Mutations in a minibinder modelled against RAB6-interacting golgin

The target is RAB6-interacting golgin, from Amniota.

Target sequence: MKLKRIQKELQALDDMVSADIGILRNRIDQASLDYSYAWKRFDRAEAEYVTAKLDLQRKTELKEQLTEHLCTIIQQNELRKAKKLEELMQQLDVHADEETLELEVEIMP

Starting binder sequence: QKIILLIIIIYLIRARRKLEKLAKILQRRADELAERRRDDDDDDDDDDDEVRKLKILASVVSQMADSTKNPIDLLISLMQ

Co-folded model of the target and the binder:
């Protein structure tokens, strides 16, 4: 008599929780699908971020190299022009007094 | 990198201003020499040639100063 009652009480406890387990299993299954989708979106976004960052770094470095080269070309041209001016002043015998020449020479970096 | 561009831009601006000053100095010397020739009343071709040389040189130096504007503007545009 005691044993059968205990078995029925244990079965009643299992029955009471069985519906709750079924509902929670469905919720967990849906949450697992949503988690998997969110993880894929995160993974793709991270890969794109790395790709874009590396491309930006490469493009920045090239831009800086070309800018430095342009600055060098401009400086070299200014030096050539100053040299040609000096040659012209000598040809015209206008080797000015020190005040005029000092103004020109003090352009040095 | 923008600091290097700015330094070079400032350097070119200062170089242009020095060329402008030199052109004005050469022009003033030409004008002063022309006035001395007028006062002396001497018909010496050497003074006319020297005045002409100074005026030509002042013009060349002025043109050099003007031509520096394009590199300055280019580098300023790269600062953007």
């Amino acid at each position: 008599m005691k044993l059968k009652r205990i078995q029925k009480e244990l079965q009643a406890l299992d029955d009471m929780v069985s519906a709750d387990i079924g509902i929670l299993r469905n919720r967990i299954d849906q949450a697992s699908l949503d988690y998997s989708y969110a993880w894929k979106r995160f993974d793709r976004a991270e890969a794109e971020y790395v790709t874009a960052k590396l491309d930006l770094q490469r493009k920045t470095e090239l831009k800086e190299q070309l800018t430095e080269h342009l600055c060098t070309i401009i400086q070299q041209n200014e030096l050539r022009k100053a040299k040609k001016l000096e040659e012209l002043m000598q040809q015209l015998d206008v080797h000015a007094d020190e005040e005029t020449l000092e103004l020109e020479v003090e352009i040095m970096p | 990198q923008k600091i290097i561009l700015l330094i070079i831009i400032i350097y070119l601006i200062r170089a242009r201003r020095k060329l402008e000053k030199l052109a004005k100095i050469l022009q003033r010397r030409a004008d002063e020499l022309a006035e001395r020739r007028r006062d002396d009343d001497d018909d010496d071709d050497d003074d006319d040639d020297e005045v002409r040389k100074l005026k030509i040189l002042a013009s060349v130096v002025s043109q050099m100063a003007d031509s520096t504007k394009n590199p300055i503007d280019l580098l300023i545009s790269l600062m953007q």

All structures and binding effects described here are computed predictions, and none has been measured.

The first step applies p.Leu5His/p.Leu12Trp to the starting binder, whose Leu5 rests on target Thr67 and whose Leu12 lies against target Ile74 and Glu78. The modelled interaction is essentially unchanged, and the starting design remains the baseline. His5 adds a hydrogen bond to target Glu68, and Trp12 covers target Cys71, Ile74 and Gln75. Contacts lost at binder Gln1, Ile8 and Val61 may offset these gains.

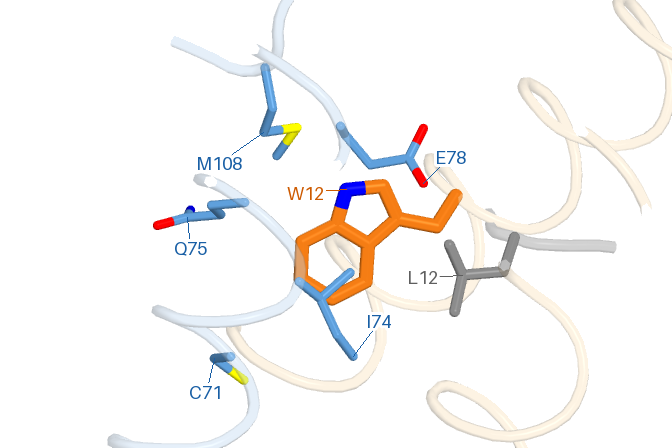
Binder mutation p.Leu12Trp, with the old side chain in gray, the new one in orange and target Cys71, Ile74, Gln75 and Glu78 in blue. In every panel, a dashed line is a polar contact in that particular model; some don't hold up in repeat predictions, and the text doesn't count them.

Step 2, p.Leu12Phe/p.Leu74Phe, replaces Leu12 again, along with the leucine that touches target Leu70. The variant is expected to be a much weaker binder, and no reliable pose emerges. Since position 12 accepted the larger tryptophan, crowding at position 74 is a plausible cause, although neither mutation is tested alone.

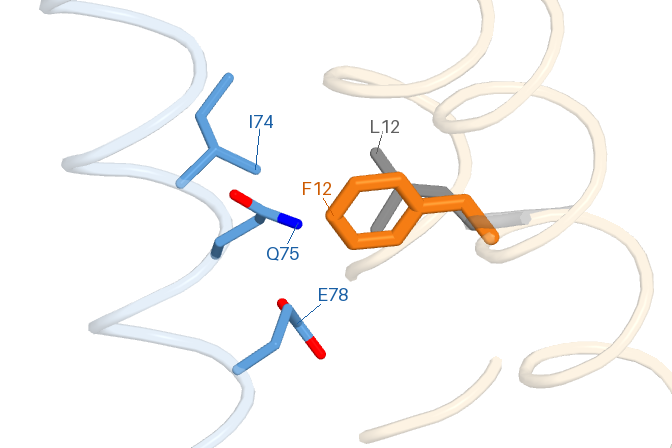
Mutation p.Leu12Phe near target Ile74, Gln75 and Glu78.

In step 3, p.Leu26Ser/p.Met64Gly, the original leucine only grazes target Val94, while the methionine lies across target Lys81 and Leu85. The modelled interaction gets far weaker, leaving the binder's placement uncertain. Both mutations remove hydrophobic surface, and glycine may also destabilize the binder's second helix.

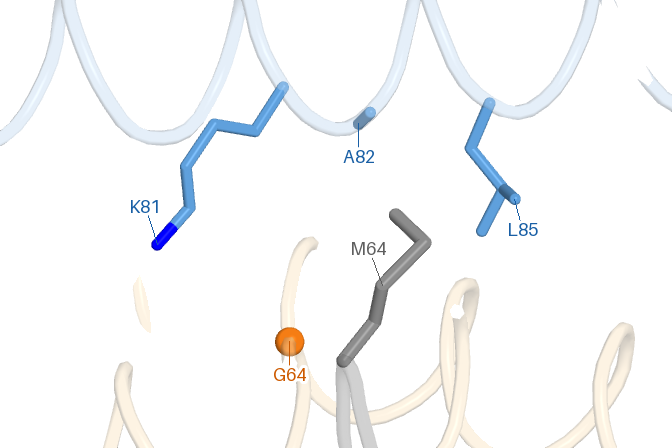
Mutation p.Met64Gly near target Lys81, Ala82 and Leu85.

Step 4 introduces p.Leu22Phe/p.Leu57Arg. Binder Leu22 lightly touches target Leu85 and Thr100, and binder Leu57 sits among target Leu88, Met89, Leu92 and Val94. A much weaker binder is expected, with no dependable model of the complex. Burying a charge in that nonpolar patch is probably costly, though the phenylalanine may contribute too.

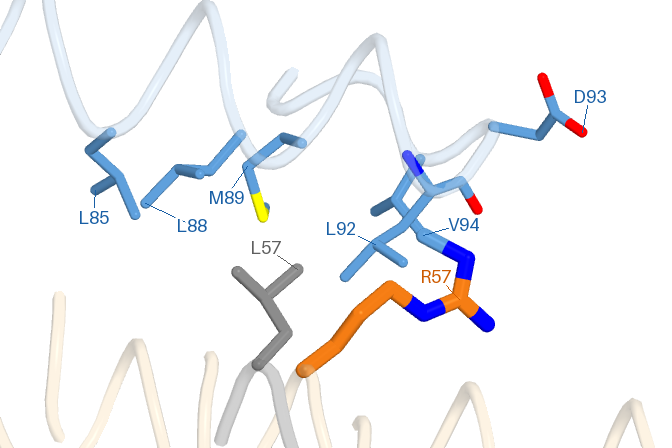
Mutation p.Leu57Arg among target Leu88, Met89, Leu92 and Val94.

With p.Arg29Ala/p.Leu74Asn, step 5 changes the arginine that forms a salt bridge with target Asp97 and the leucine that meets target Leu70. The modelled interaction gets weaker, and the pose is again unresolved. Alanine cannot pair with a charge and asparagine is a poor partner for leucine, so either could be responsible.

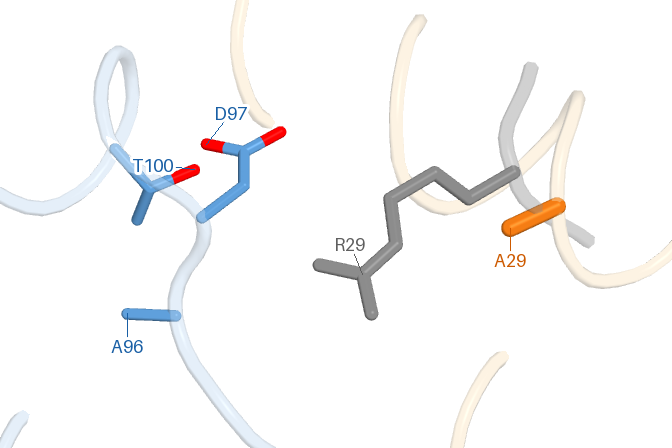
Mutation p.Arg29Ala near target Ala96, Asp97 and Thr100.

Step 6, p.Leu5Ile/p.Asp48Glu, alters the leucine on target Thr67 and an aspartate with no stable target contact. Predicted binding stays about level, so the baseline is kept. Ile5 still meets target Thr67 and Glu48 remains unengaged, as might be expected of such conservative exchanges.

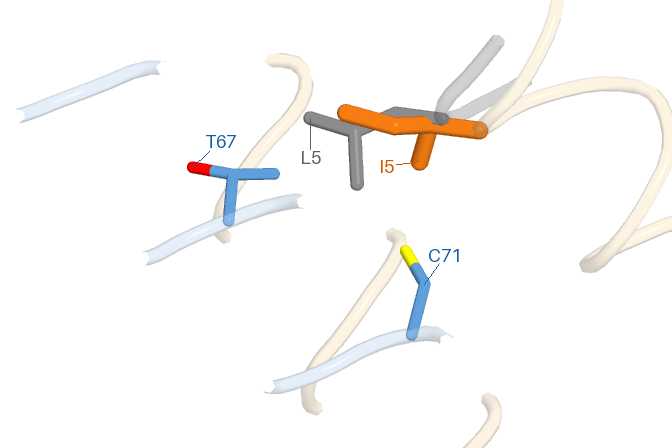
Mutation p.Leu5Ile near target Thr67 and Cys71.

Step 7 makes p.Ile4Arg/p.Ile25Ser in the binder's first helix, where Ile4 has no lasting target contact and Ile25 brushes target Thr100 and Leu103. This design is expected to be a stronger binder and becomes the baseline. Arg4 forms a salt bridge with target Glu68 and a hydrogen bond to target Gln75. Ser25 hydrogen-bonds to target Asp97, and binder Arg29 now bonds to the backbone of target His95. Polar groups seem to suit these acidic surroundings, but the two contributions cannot be separated.

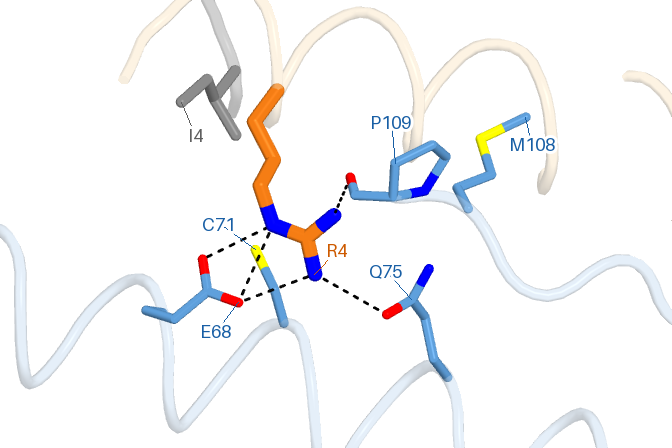
Mutation p.Ile4Arg near target Glu68, Cys71 and Gln75.

Step 8, p.Arg4Leu/p.Arg28Lys, replaces two arginines that form salt bridges, with target Glu68 and Glu99 respectively. The modelled interaction holds roughly steady, and both arginines stay in the baseline. Leu4 lies against target Glu68 and Cys71, while Lys28 finds no consistent partner. Neither bridge appears essential, perhaps because nonpolar contact at position 4 compensates.

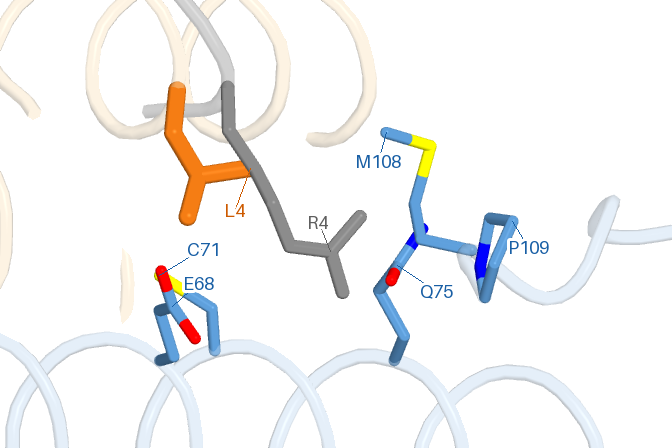
Mutation p.Arg4Leu near target Glu68, Cys71 and Gln75.

In step 9, p.Tyr11Pro/p.Leu22Ala, the tyrosine skims target residues Glu104 to Glu106, and the leucine contacts target Met89, Ala96 and Thr100. The variant is expected to bind about as well as the baseline and is not adopted. Pro11 grazes target Met108, and Ala22 meets target Leu103. New contacts from binder Ser25 and Leu26 to target Glu99 and Thr100 suggest a compensating shift.

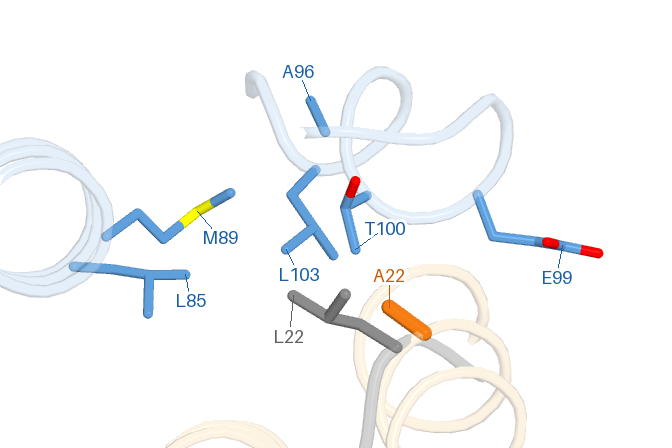
Mutation p.Leu22Ala near target Met89, Ala96, Thr100 and Leu103.

Step 10, p.Tyr11Phe/p.Ser25Ala, removes the hydroxyls from that lightly engaged tyrosine and from the serine bonded to target Asp97. No appreciable change in the modelled interaction follows, and the baseline stands. Phe11 settles on target Val105, while Ala25 loses contact. The serine's hydrogen bond alone is therefore unlikely to explain step 7.

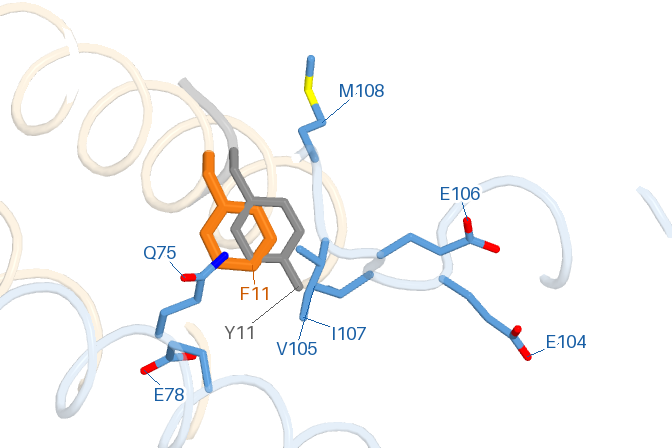
Mutation p.Tyr11Phe near target Glu104, Val105 and Glu106.

Step 11 tests p.Gln1Ser/p.Ile7Ser, where the glutamine touches target Glu64 and Thr67 and the isoleucine touches target Met108. Expected binding is similar, and the baseline is retained. Neither serine keeps a steady contact, while binder Leu75 gains one with target Leu70. These N-terminal contacts seem to matter little.

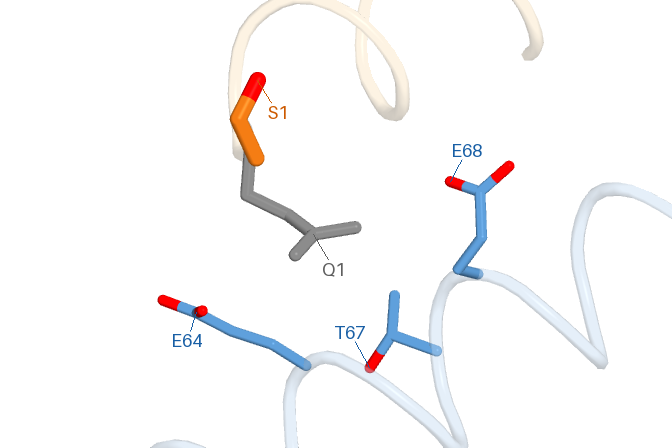
Mutation p.Gln1Ser near target Glu64, Thr67 and Glu68.

Step 12, p.Gln1Ser/p.Lys21Arg, pairs the same glutamine replacement with a change to a lysine that just reaches target Glu99 and Thr100. The modelled interaction is neither stronger nor weaker, so nothing is carried forward. Ser1 is again unengaged, and Arg21 only brushes target Glu99, apparently offering little that lysine does not.

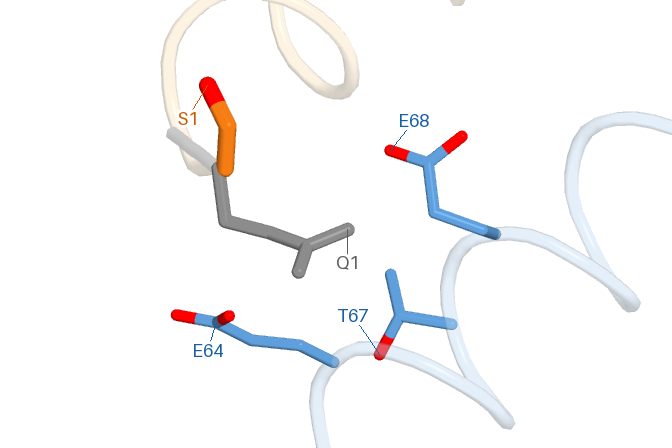
Mutation p.Gln1Ser beside target Glu64, Thr67 and Glu68.

Step 13 brings p.Arg29Thr/p.Pro71Met. In the baseline, the arginine bonds to the backbone of target His95 and the proline rests on target Ile74. The result is expected to be a weaker binder. Met71 preserves the contact with target Ile74, but Thr29 has no stable partner. Together with step 5, this points toward a need for arginine's reach or charge, though both steps include a second mutation.

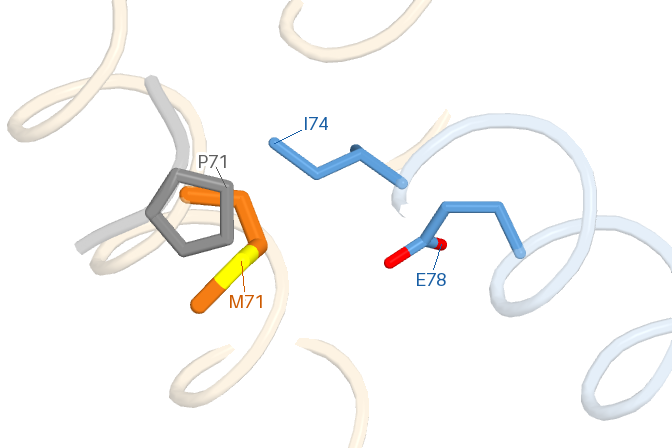
Mutation p.Pro71Met near target Ile74 and Glu78, with the old binder superimposed on the new pose.

Step 14, p.Gln1Tyr/p.Leu22Tyr, changes the glutamine on target Glu64 and Thr67 and the leucine on target Met89, Ala96 and Thr100. The modelled interaction gets weaker. Tyr1 keeps the glutamine's partners, but Tyr22 loses target Ala96, and binder Arg29 loses its bond to target His95. A ring at position 22 may be too bulky, which would fit both step 4 and the tolerance of alanine.

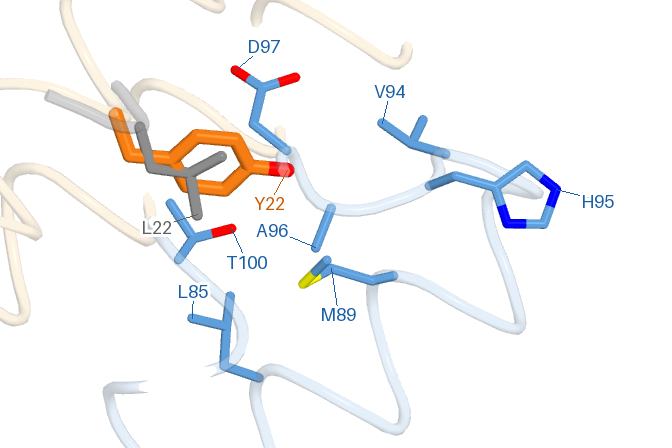
Mutation p.Leu22Tyr near target Met89, His95, Ala96 and Thr100.

In step 15, p.Leu26Phe/p.Pro71Asp replaces the leucine at the fringe of target Val94 and the proline on target Ile74. The modelled interaction gets stronger, and both mutations enter the baseline. Phe26 lies against target Met89 and Val94, and binder Lys53 gains a hydrogen bond to the backbone of target Leu92. Asp71 still touches target Ile74 but sits near the like charge of target Glu78. Better filling of the hydrophobic patch is the more obvious explanation, although it is not isolated.

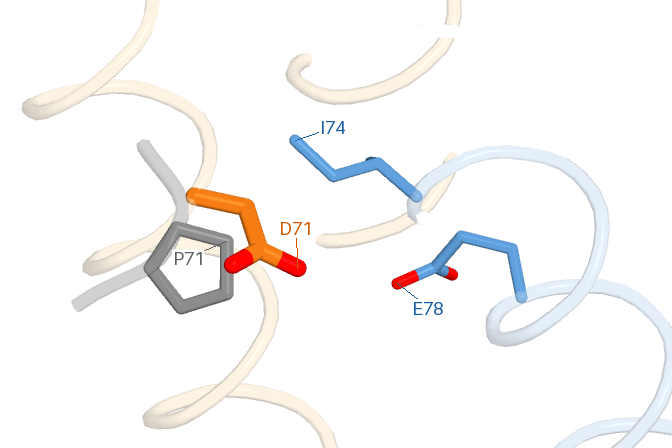
Mutation p.Pro71Asp near target Ile74 and Glu78.

Step 16 applies p.Glu50Asn/p.Thr68Leu. The glutamate scarcely reaches target Val94, whereas the threonine hydrogen-bonds to target Glu78 and Lys81. Expected binding is much the same, and the baseline continues. Asn50 has no steady contact, and Leu68 touches target Glu78 without those bonds. New contacts from binder Leu5, Leu75 and Leu78 may balance the loss.

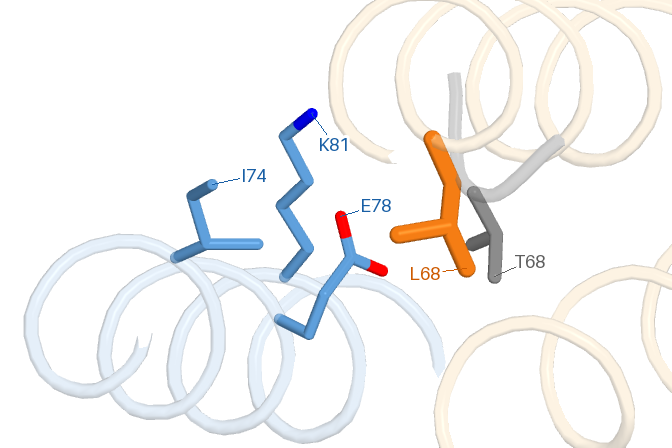
Mutation p.Thr68Leu near target Ile74, Glu78 and Lys81.

Step 17, p.Lys18Ala/p.Leu19Trp, changes two neighbours in the first helix, neither of which has a stable target contact. A stronger binder is expected, and this design becomes the baseline. Trp19 hydrogen-bonds to target Glu78 and lies against target Lys81, Ala82 and Ile107. Ala18 also meets target Ile107, and binder Tyr11 bonds to that residue's backbone. The pair probably helps by linking the target's long helix to its C-terminal segment, with the indole supplying both broad surface and a hydrogen-bond donor.

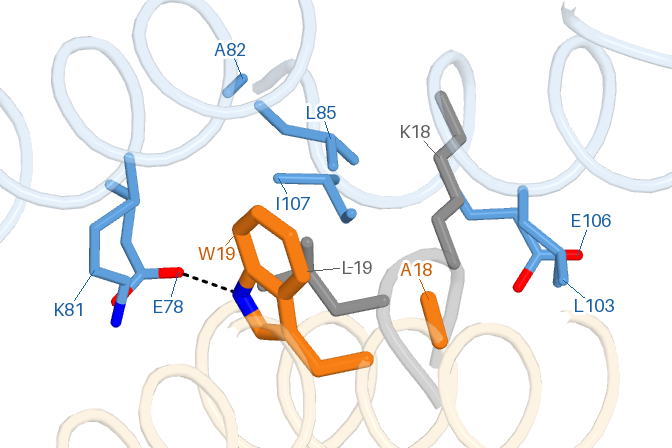
Mutations p.Lys18Ala/p.Leu19Trp near target Glu78, Lys81, Ala82 and Ile107.

Step 18 combines p.Tyr11Phe/p.Leu22Ala. The tyrosine now touches target Glu78 and Pro109 besides bonding to target Ile107, and the leucine rests on target Thr100 and Leu103. The modelled interaction barely moves, leaving the baseline in place. Phe11 contacts target Gln75, Glu78 and Ile107, while Ala22 makes only glancing contact. A new salt bridge from binder Arg14 to target Glu106 may help compensate.

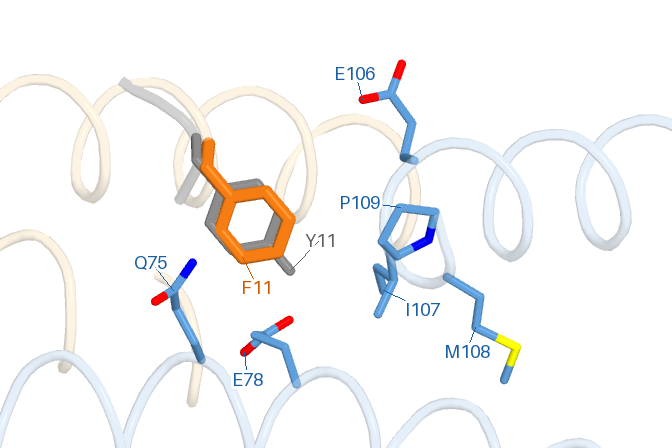
Mutation p.Tyr11Phe near target Gln75, Glu78, Ile107 and Pro109.

In step 19, p.Met64Phe/p.Ser67Thr, the methionine lies on target Lys81 and Lys84, with its backbone bonded to the former, and the serine skims target Asn77 and Lys81. The variant is expected to bind comparably and is not adopted. Phe64 reproduces the methionine's contacts, suggesting that either large nonpolar side chain serves. Thr67 adds a hydrogen bond to target Lys81 without evident benefit.

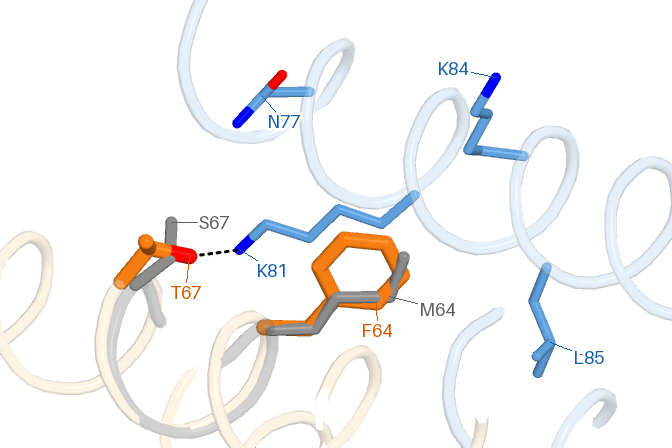
Mutations p.Met64Phe/p.Ser67Thr near target Asn77, Lys81 and Lys84.

The best design is the baseline from step 17, carrying p.Ile4Arg/p.Lys18Ala/p.Leu19Trp/p.Ile25Ser/p.Leu26Phe/p.Pro71Asp. It is expected to be a much stronger binder than the starting design, and its interface is modelled with confidence.

Final binder sequence: QKIRLLIIIIYLIRARRAWEKLAKSFQRRADELAERRRDDDDDDDDDDDEVRKLKILASVVSQMADSTKNDIDLLISLMQ

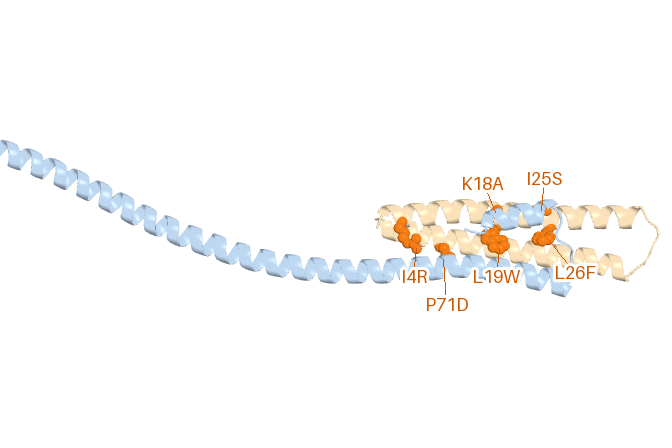
The final complex, with the target in pale blue, the binder in pale orange and the side chains that differ from the start as orange spheres.

The predictions favor hydrophobic coverage of two target regions, with the caveat that every step changes two residues. Binder Phe26, Leu57, Val60 and Val61 cover the patch formed by target Leu85, Leu88, Met89, Leu92 and Val94, with a large nonpolar residue alongside at binder position 64. Binder Leu12, Leu74 and Leu75 cover target Leu70 and Ile74. Between these regions, the models favor binder Trp19 with a small neighbour at position 18, reaching target Glu78, Lys81, Ala82 and Ile107. They also favor keeping binder Arg29 beside target His95 and Asp97. Binder Arg4 and Ser25 suit their acidic surroundings but appear replaceable, and binder positions 5, 7 and 11 are permissive.

The changes to avoid in the binder, judging by the designs predicted to be weaker, are a charge at position 57, glycine at 64, serine at 26, an aromatic ring at 22, a short side chain at 29, and phenylalanine or asparagine at 74.